An arginine on a loop of the target, a DUF3168 domain-containing protein from Listeriaceae, meets the starting minibinder through a salt bridge, a backbone hydrogen bond and contact with a tryptophan. Nearby, the target's strands present a mix of hydrophobic and acidic side chains to the 71-residue binder. All complexes here are computer models, and the binding outcomes are predictions drawn from them, with nothing measured.

Target sequence: MSPTTELLLFIEKELSVLGIPFYFSRPNEAEQMVPLIIVDETFSYDSSIKDRNMSRNTIPIHIFEKVGNRQLVEDSLYEIKRLFQRRSFVFESGTTVNMARVNTSTITDDSTTITLSHGIAEVEFNITERVKQ

Starting binder sequence: SEPPVKRMRLTFNRDGTVTITVEYDDGSVKTITLSAEDAIAYIKRIREEYKGTLWGPILKYRARQVEREMQ

A model of the two together, with the target as the first chain:
């Protein structure tokens, strides 16, 4: 099982306590009923050194709700921060994952059919793999 | 006609380029490496195709992330 798969399963488990539908890909039209959460694709910055593969990764977690119920977005971002901030674990492969920090923000988006409160939690973590010799 | 975009992954390379991996609904995958400026233009073009849906705001966020890395 890849480190990415293990991390996504962990995220799925933790998000399940929020009681908000969440998706790991573009939701189809029937799935676009707010409130909902989208776990976005990771973006990465490699910083490998000598005998270790190291990368800094960010997983954006998006939450959408009607603008009139922005409290749900703020409460959900708070809970997402509590769930992932400063968590760490070691995969069976010996790969180390650290959830170094979570940055949250909320914006209003009126480019959609209804005006939305758009919350974003950027979950930054570091993956360290030992380079085999 | 190109199938709908299912996933878009960004990798920020040390040389300042952005590698974009696009997976489509039909399972096909396209990988392209662009300058940061061209990557922004590419993402904005895709975003126009999804205006009015929730994918639009997410692609707006992605373009903003590339812009942030340019600064």
């Amino acid at each position: 099982m890849s480190p990415t798969t293990e991390l996504l399963l962990f995220i799925e488990k933790e998000l399940s306590v929020l009681g908000i539908p969440f998706y790991f890909s573009r939701p189809n039209e029937a799935e676009q009923m707010v409130p909902l959460i989208i776990v976005d694709e990771t973006f990465s910055y490699d910083s490998s050194i000598k005998d270790r593969n190291m990368s800094r990764n960010t997983i954006p977690i998006h939450i959408f709700e009607k603008v009139g119920n922005r409290q749900l977005v703020e409460d959900s971002l708070y809970e997402i921060k509590r769930l992932f901030q400063r968590r760490s674990f070691v995969f069976e492969s010996g790969t180390t994952v650290n959830m170094a920090r979570v940055n949250t923000s909320t914006i209003t988006d009126d480019s959609t059919t209804i005006t939305l409160s758009h919350g974003i939690a950027e979950v930054e973590f570091n993956i360290t793999e030992r380079v085999k010799q | 006609s190109e199938p709908p975009v299912k996933r878009m992954r960004l990798t920020f390379n040390r040389d300042g380029t952005v590698t974009i991996t696009v997976e489509y609904d039909d399972g096909s995958v396209k990988t392209i490496t662009l300058s940061a400026e061209d990557a922004i233009a590419y993402i904005k073009r895709i975003r126009e195709e999804y205006k009015g849906t929730l994918w639009g705001p997410i692609l707006k966020y992605r373009a903003r992330q590339v812009e942030r890395e340019m600064q």

The first mutant puts leucine in place of Pro57, in the binder's second helix, and is flagged for a predicted affinity gain over the start. Proline touches the target's Phe64, Asp109 and Thr112, while leucine keeps only Phe64 and Asp109. The contacts do not explain the gain, though removing proline may ease the helix. This mutant becomes the current lead.

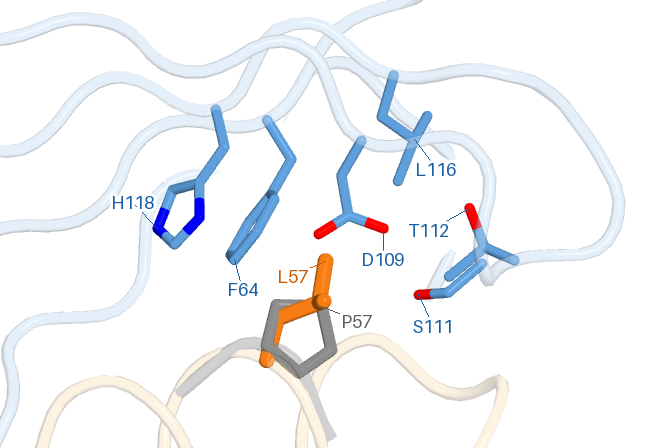
Leucine (orange) in place of the binder's Pro57 (gray), with target residues including Phe64, Asp109 and Thr112 in blue. The close-ups each come from a single predicted structure, whose polar contacts are dashed; a bond that most other predictions lack is treated as absent in the text.

With methionine in place of Leu10, in the first strand, the binder's hold on the target is expected to stay the same. Leucine only grazes the target's Thr42, Phe43 and Ser44, whereas methionine settles against Phe43. The fuller contact brings no evident benefit, so Leu10 stays.

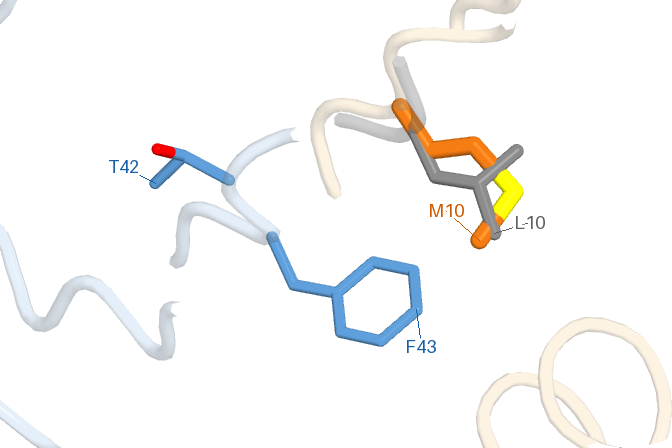
Methionine in place of Leu10, beside the target's Thr42 and Phe43.

The mutant with proline in place of Leu54, in the second helix, is predicted to perform on par with the current lead. Both residues lie against the target's Leu36 and Phe64. Proline may be tolerated because it sits early in the helix and still offers a nonpolar surface. Leu54 is retained.

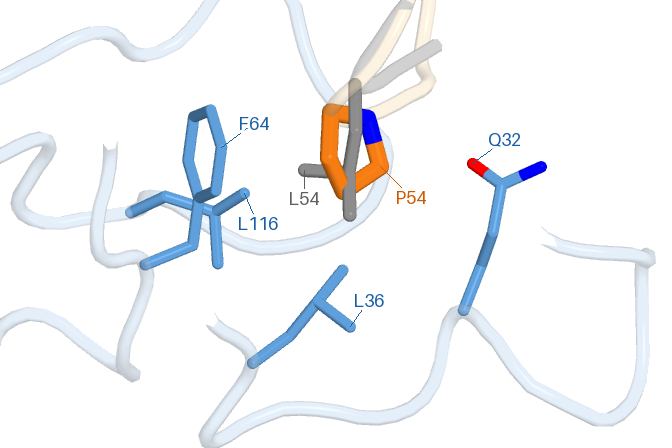
Proline in place of Leu54, near the target's Gln32, Leu36 and Phe64.

The computed effect of lysine in place of Arg62, judged against the current lead, is a large improvement in binding. From the second helix, arginine forms a salt bridge with the target's Asp40, leans on Glu41 and hydrogen-bonds to that residue's backbone. Lysine keeps only the salt bridge. Meanwhile, binder Leu57 gains contact with target Thr112, and binder Tyr61 loses its packing against target Glu122. The slimmer cation may fit better beside Asp40, but the contacts alone do not account for so large a change. The edit is carried forward.

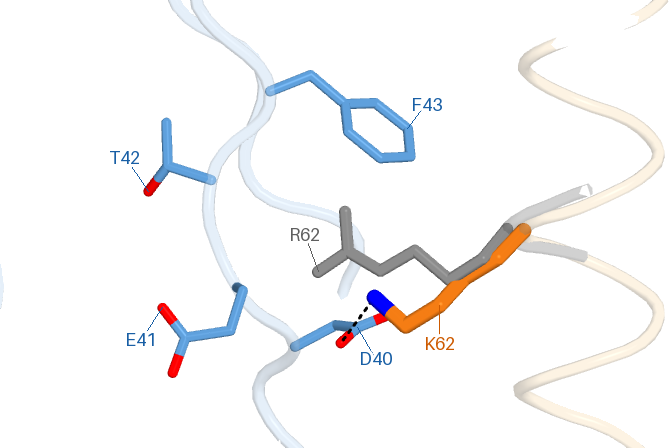
Lysine in place of Arg62, with the target's Asp40, Glu41, Thr42 and Phe43.

Histidine in place of Tyr61 is flagged as making little difference to predicted affinity. Either ring reaches from the second helix to the target's Pro60, His62 and Ile120 and hydrogen-bonds to Glu122. Histidine trades contact with Phe43 for closer contact with Glu122, apparently doing much the same job. Tyr61 remains.

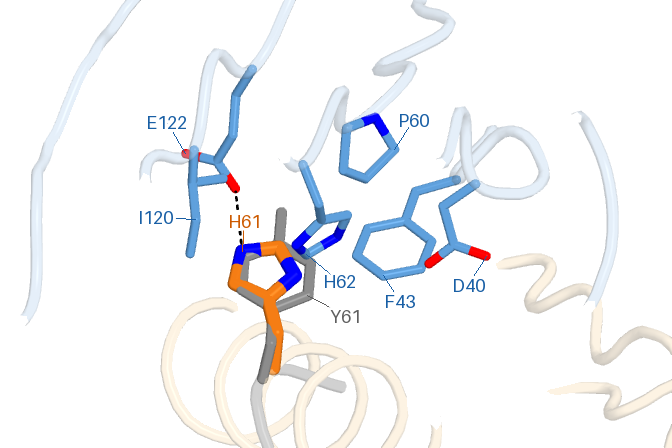
Histidine in place of Tyr61, among the target's Phe43, Pro60, His62, Ile120 and Glu122.

Provided alanine is present in place of Leu57, the binder's modeled grip holds steady. Alanine still touches the target's Phe64 but no longer reaches Thr112. Elsewhere, the backbone of binder Gly52 gains a hydrogen bond to target Thr113, and binder Arg9 loses its salt bridge to target Glu41. This suggests the earlier gain owes more to removing proline than to leucine's bulk. Leu57 is kept.

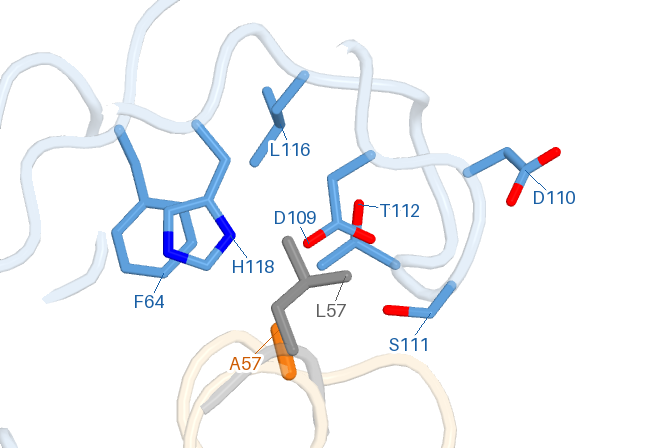
Alanine in place of Leu57, near the target's Phe64, Asp109 and Thr112.

Against the target, the mutant with proline in place of Leu10 is predicted to perform worse than the current lead. Contact with the target's Phe43 survives, and binder Trp55 even gains contact with target Ser25 and Ile38. The likelier cause is the backbone, since proline lacks an amide hydrogen and fits poorly in a strand. The edit is dropped.

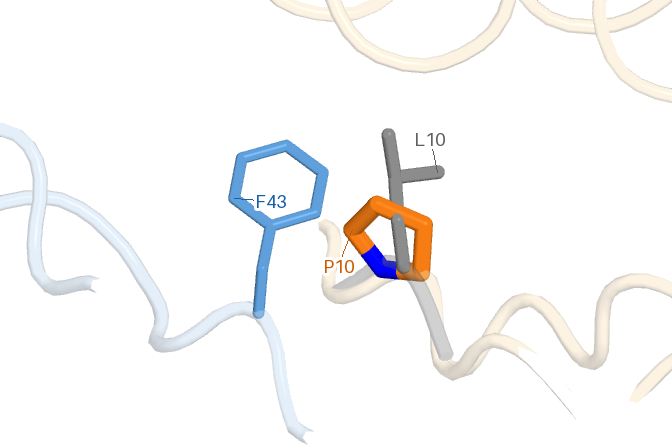
Proline in place of Leu10, next to the target's Phe43.

The predicted effect of alanine in place of Arg64 is neutral. This second-helix arginine only brushes the target's Ile107, and alanine makes no lasting contact, so there seems to be little to lose. The current lead is unchanged.

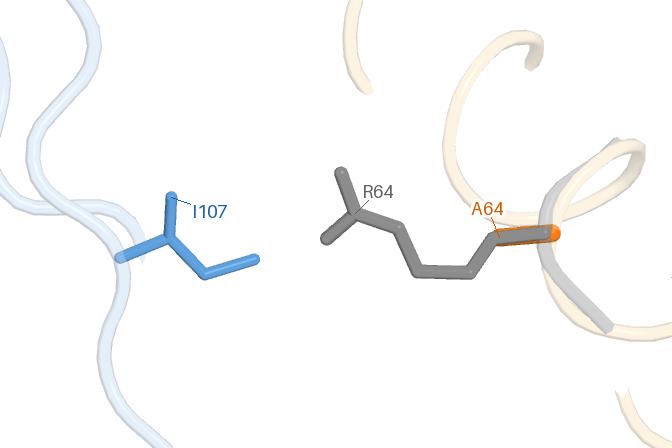
Alanine in place of Arg64, with the target's Ile107.

Valine in place of Ile58, in the second helix, is flagged for a computed affinity gain. Both side chains nestle against the target's Ile38, His62 and Phe64. Around them, binder Tyr50 gains contact with target Arg26, binder Tyr61 shifts its packing from target Phe43 to Glu122, and binder Leu57 leaves target Thr112. A slightly smaller hydrophobic residue may let the helix seat more comfortably. Val58 joins the current lead.

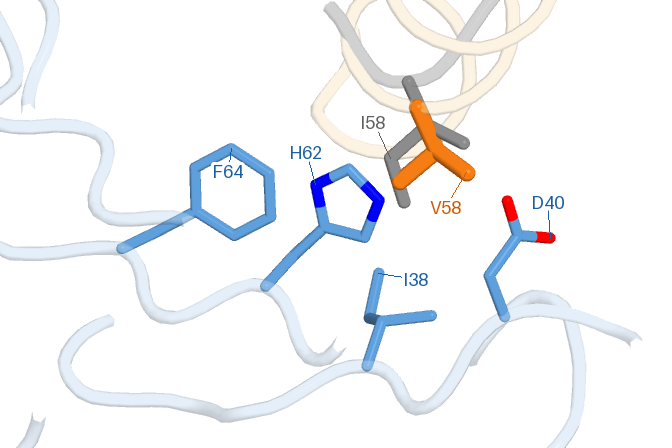
Valine in place of Ile58, facing the target's Ile38, Asp40, His62 and Phe64.

With tyrosine in place of Trp55, the binder is expected to hold the target about as firmly as before. Tryptophan spans the target's Arg26 and Ile38 from the second helix, while tyrosine reaches only Arg26. New contacts, from binder Arg14 to the backbone of target Ser48 and from binder Val58 to target Asp40, may compensate. Trp55 stays.

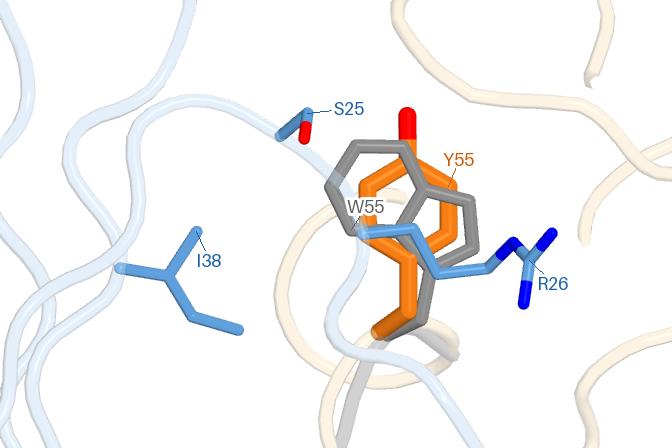
Tyrosine in place of Trp55, beside the target's Ser25, Arg26 and Ile38.

The mutant with asparagine in place of Val5 matches the current lead in predicted binding. This loop position hydrogen-bonds to the target's Arg26 through its backbone in both versions, which probably explains why the side chain matters little. Val5 is retained.

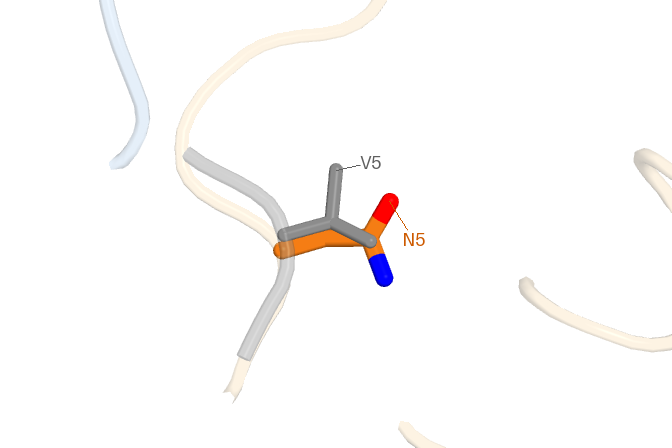
Asparagine in place of Val5, with no target residue close enough to be drawn.

Judged against the current lead, the modeled effect of lysine in place of Gln65 is neutral. This second-helix position still rests on the target's Phe43, and its hydrogen bond to Glu122 becomes a salt bridge. However, binder Arg68 loses its own bridge to that glutamate, so one charge pair may simply replace another. Added backbone hydrogen bonds to the target's Ser44 and Asp46 do not tip the balance, and Gln65 remains.

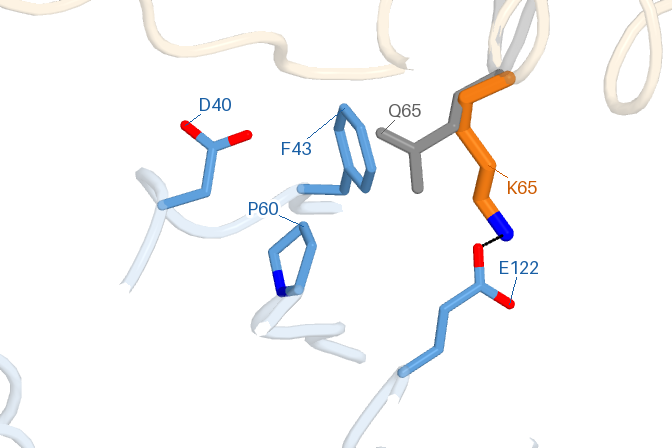
Lysine in place of Gln65, near the target's Phe43, Pro60 and Glu122.

Aspartate in place of Leu57 is flagged as leaving predicted affinity about level. It keeps contact with the target's Phe64, gives up Asp109 and hydrogen-bonds to Thr112 and Thr113. Those bonds may offset the cost of bringing a negative charge near an acidic residue. The current lead keeps leucine.

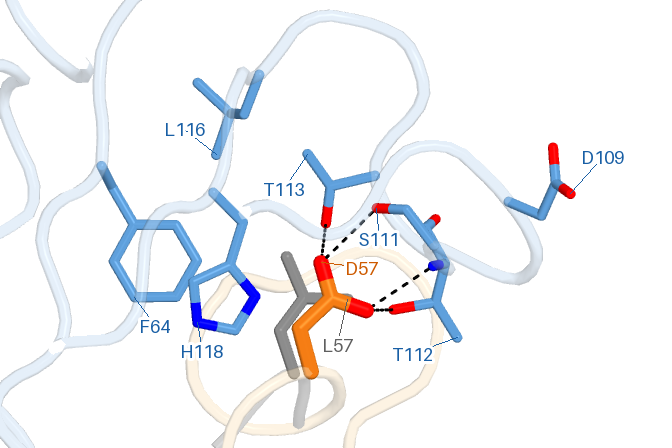
Aspartate in place of Leu57, with the target's Phe64, Asp109, Thr112 and Thr113.

Provided asparagine is present in place of Val58, the binder's hold is predicted to loosen. Valine's nonpolar contact with the target's Ile38, His62 and Phe64 gives way to a hydrogen bond with His62. A polar amide probably covers this patch poorly, and a new salt bridge from binder Lys60 to target Asp109 does not make up the difference. Val58 stays.

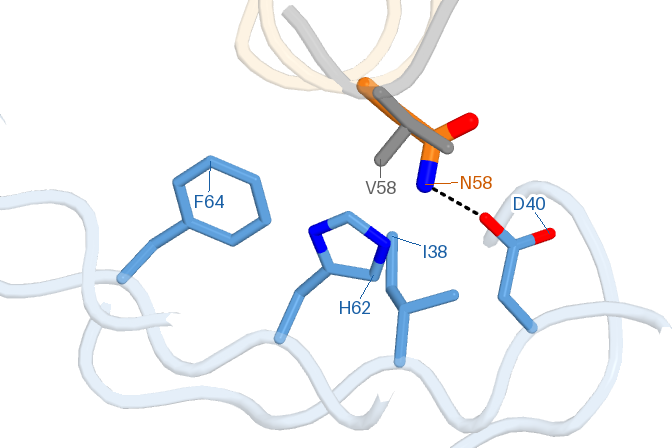
Asparagine in place of Val58, facing the target's Ile38, His62 and Phe64.

The mutant with tryptophan in place of Asp25, in a binder loop, is computed to bind less well than the current lead. Aspartate forms a salt bridge with the target's Arg26, whereas tryptophan merely lies against it. That arginine already has the binder's Tyr50 and Trp55 as neighbors, so a countercharge seems more useful than another ring. Asp25 is kept.

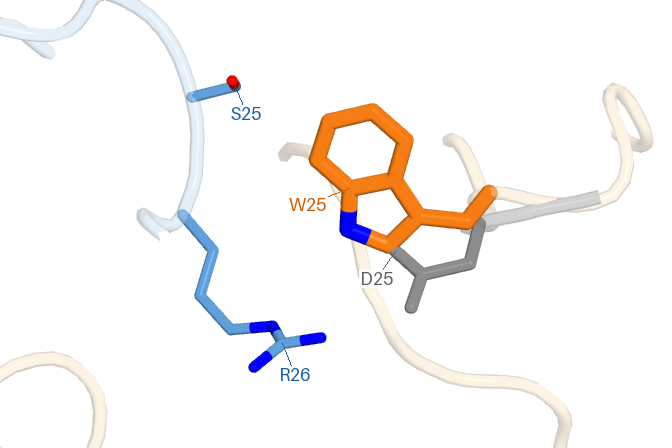
Tryptophan in place of Asp25, beside the target's Ser25 and Arg26.

The expected effect of threonine in place of Arg14 on binding is neutral. From a binder loop, arginine hydrogen-bonds to the backbone of the target's Asp46 and touches Ser47, while threonine scarcely reaches Asp46. These contacts appear dispensable, though the edit is not taken up.

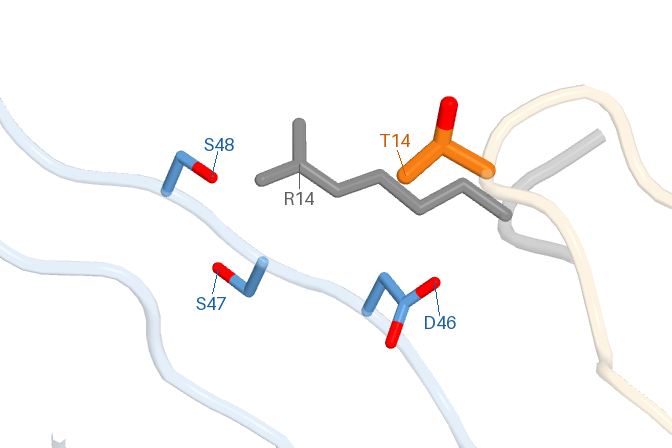
Threonine in place of Arg14, near the target's Asp46, Ser47 and Ser48.

Alanine in place of Phe12, in the first strand, is flagged for no appreciable change in modeled affinity. Like phenylalanine, it touches the target's Phe43 and Tyr45 and pairs backbone to backbone with Ser44. Binder Leu10 also gains a backbone hydrogen bond to that serine. Strand pairing may matter more here than the ring. Phe12 remains.

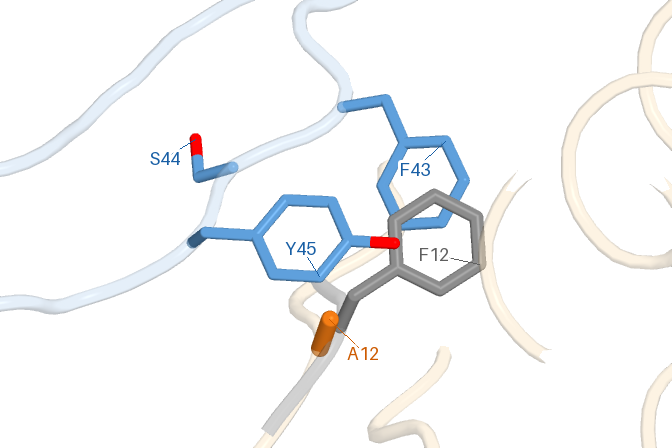
Alanine in place of Phe12, alongside the target's Phe43, Ser44 and Tyr45.

With arginine in place of Glu69, in the second helix, the binder's predicted hold is about the same. Glutamate rests against the target's Tyr45 and hydrogen-bonds to it, while arginine only skims it. Tolerance of a charge reversal suggests that this contact contributes little. Glu69 is retained.

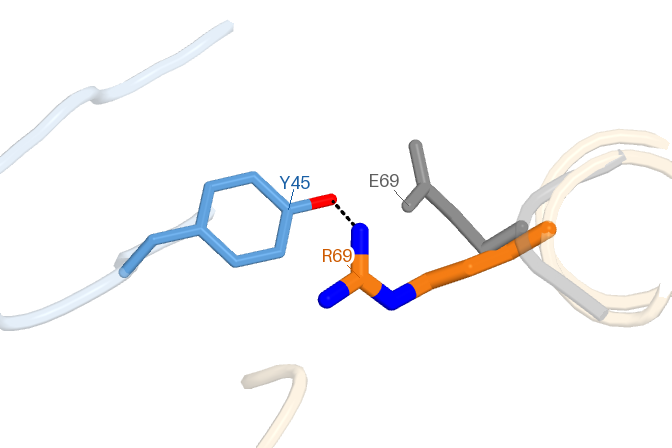
Arginine in place of Glu69, next to the target's Tyr45.

The best design of the series carries leucine in place of Pro57, valine in place of Ile58 and lysine in place of Arg62. It ranks far above the start in predicted binding, and its interface is modeled with confidence.

Final binder sequence: SEPPVKRMRLTFNRDGTVTITVEYDDGSVKTITLSAEDAIAYIKRIREEYKGTLWGLVLKYKARQVEREMQ

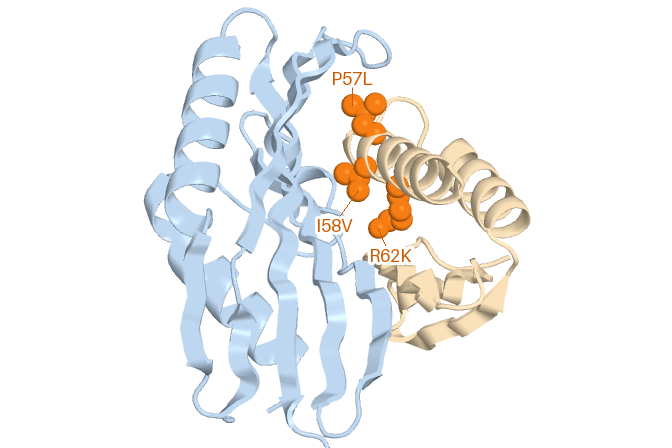
The whole final complex, with the target in pale blue, the binder in pale orange and the side chains that differ from the start as orange spheres.

The predictions favor a binder whose second helix covers the target's Ile38, His62 and Phe64 with a compact hydrophobic residue at position 58, where valine ranks above both isoleucine and asparagine. They strongly favor lysine over arginine at binder position 62, opposite target Asp40. Binder position 57 does about equally well with leucine, alanine or aspartate, and less well with proline. Tyrosine or histidine serves at position 61, each offering a ring that hydrogen-bonds to target Glu122.

Around the target's Arg26, the models favor an acidic partner at binder position 25 and accept tryptophan or tyrosine at 55. The binder's first strand pairs with target Ser44 and appears to need a suitable backbone more than large side chains. Binder positions 5, 12, 14, 54, 64, 65 and 69 each tolerate the one substitute tried. The changes to avoid, on these predictions, are proline at 10 or 57, a polar residue such as asparagine at 58, and trading the salt bridge at 25 for aromatic bulk.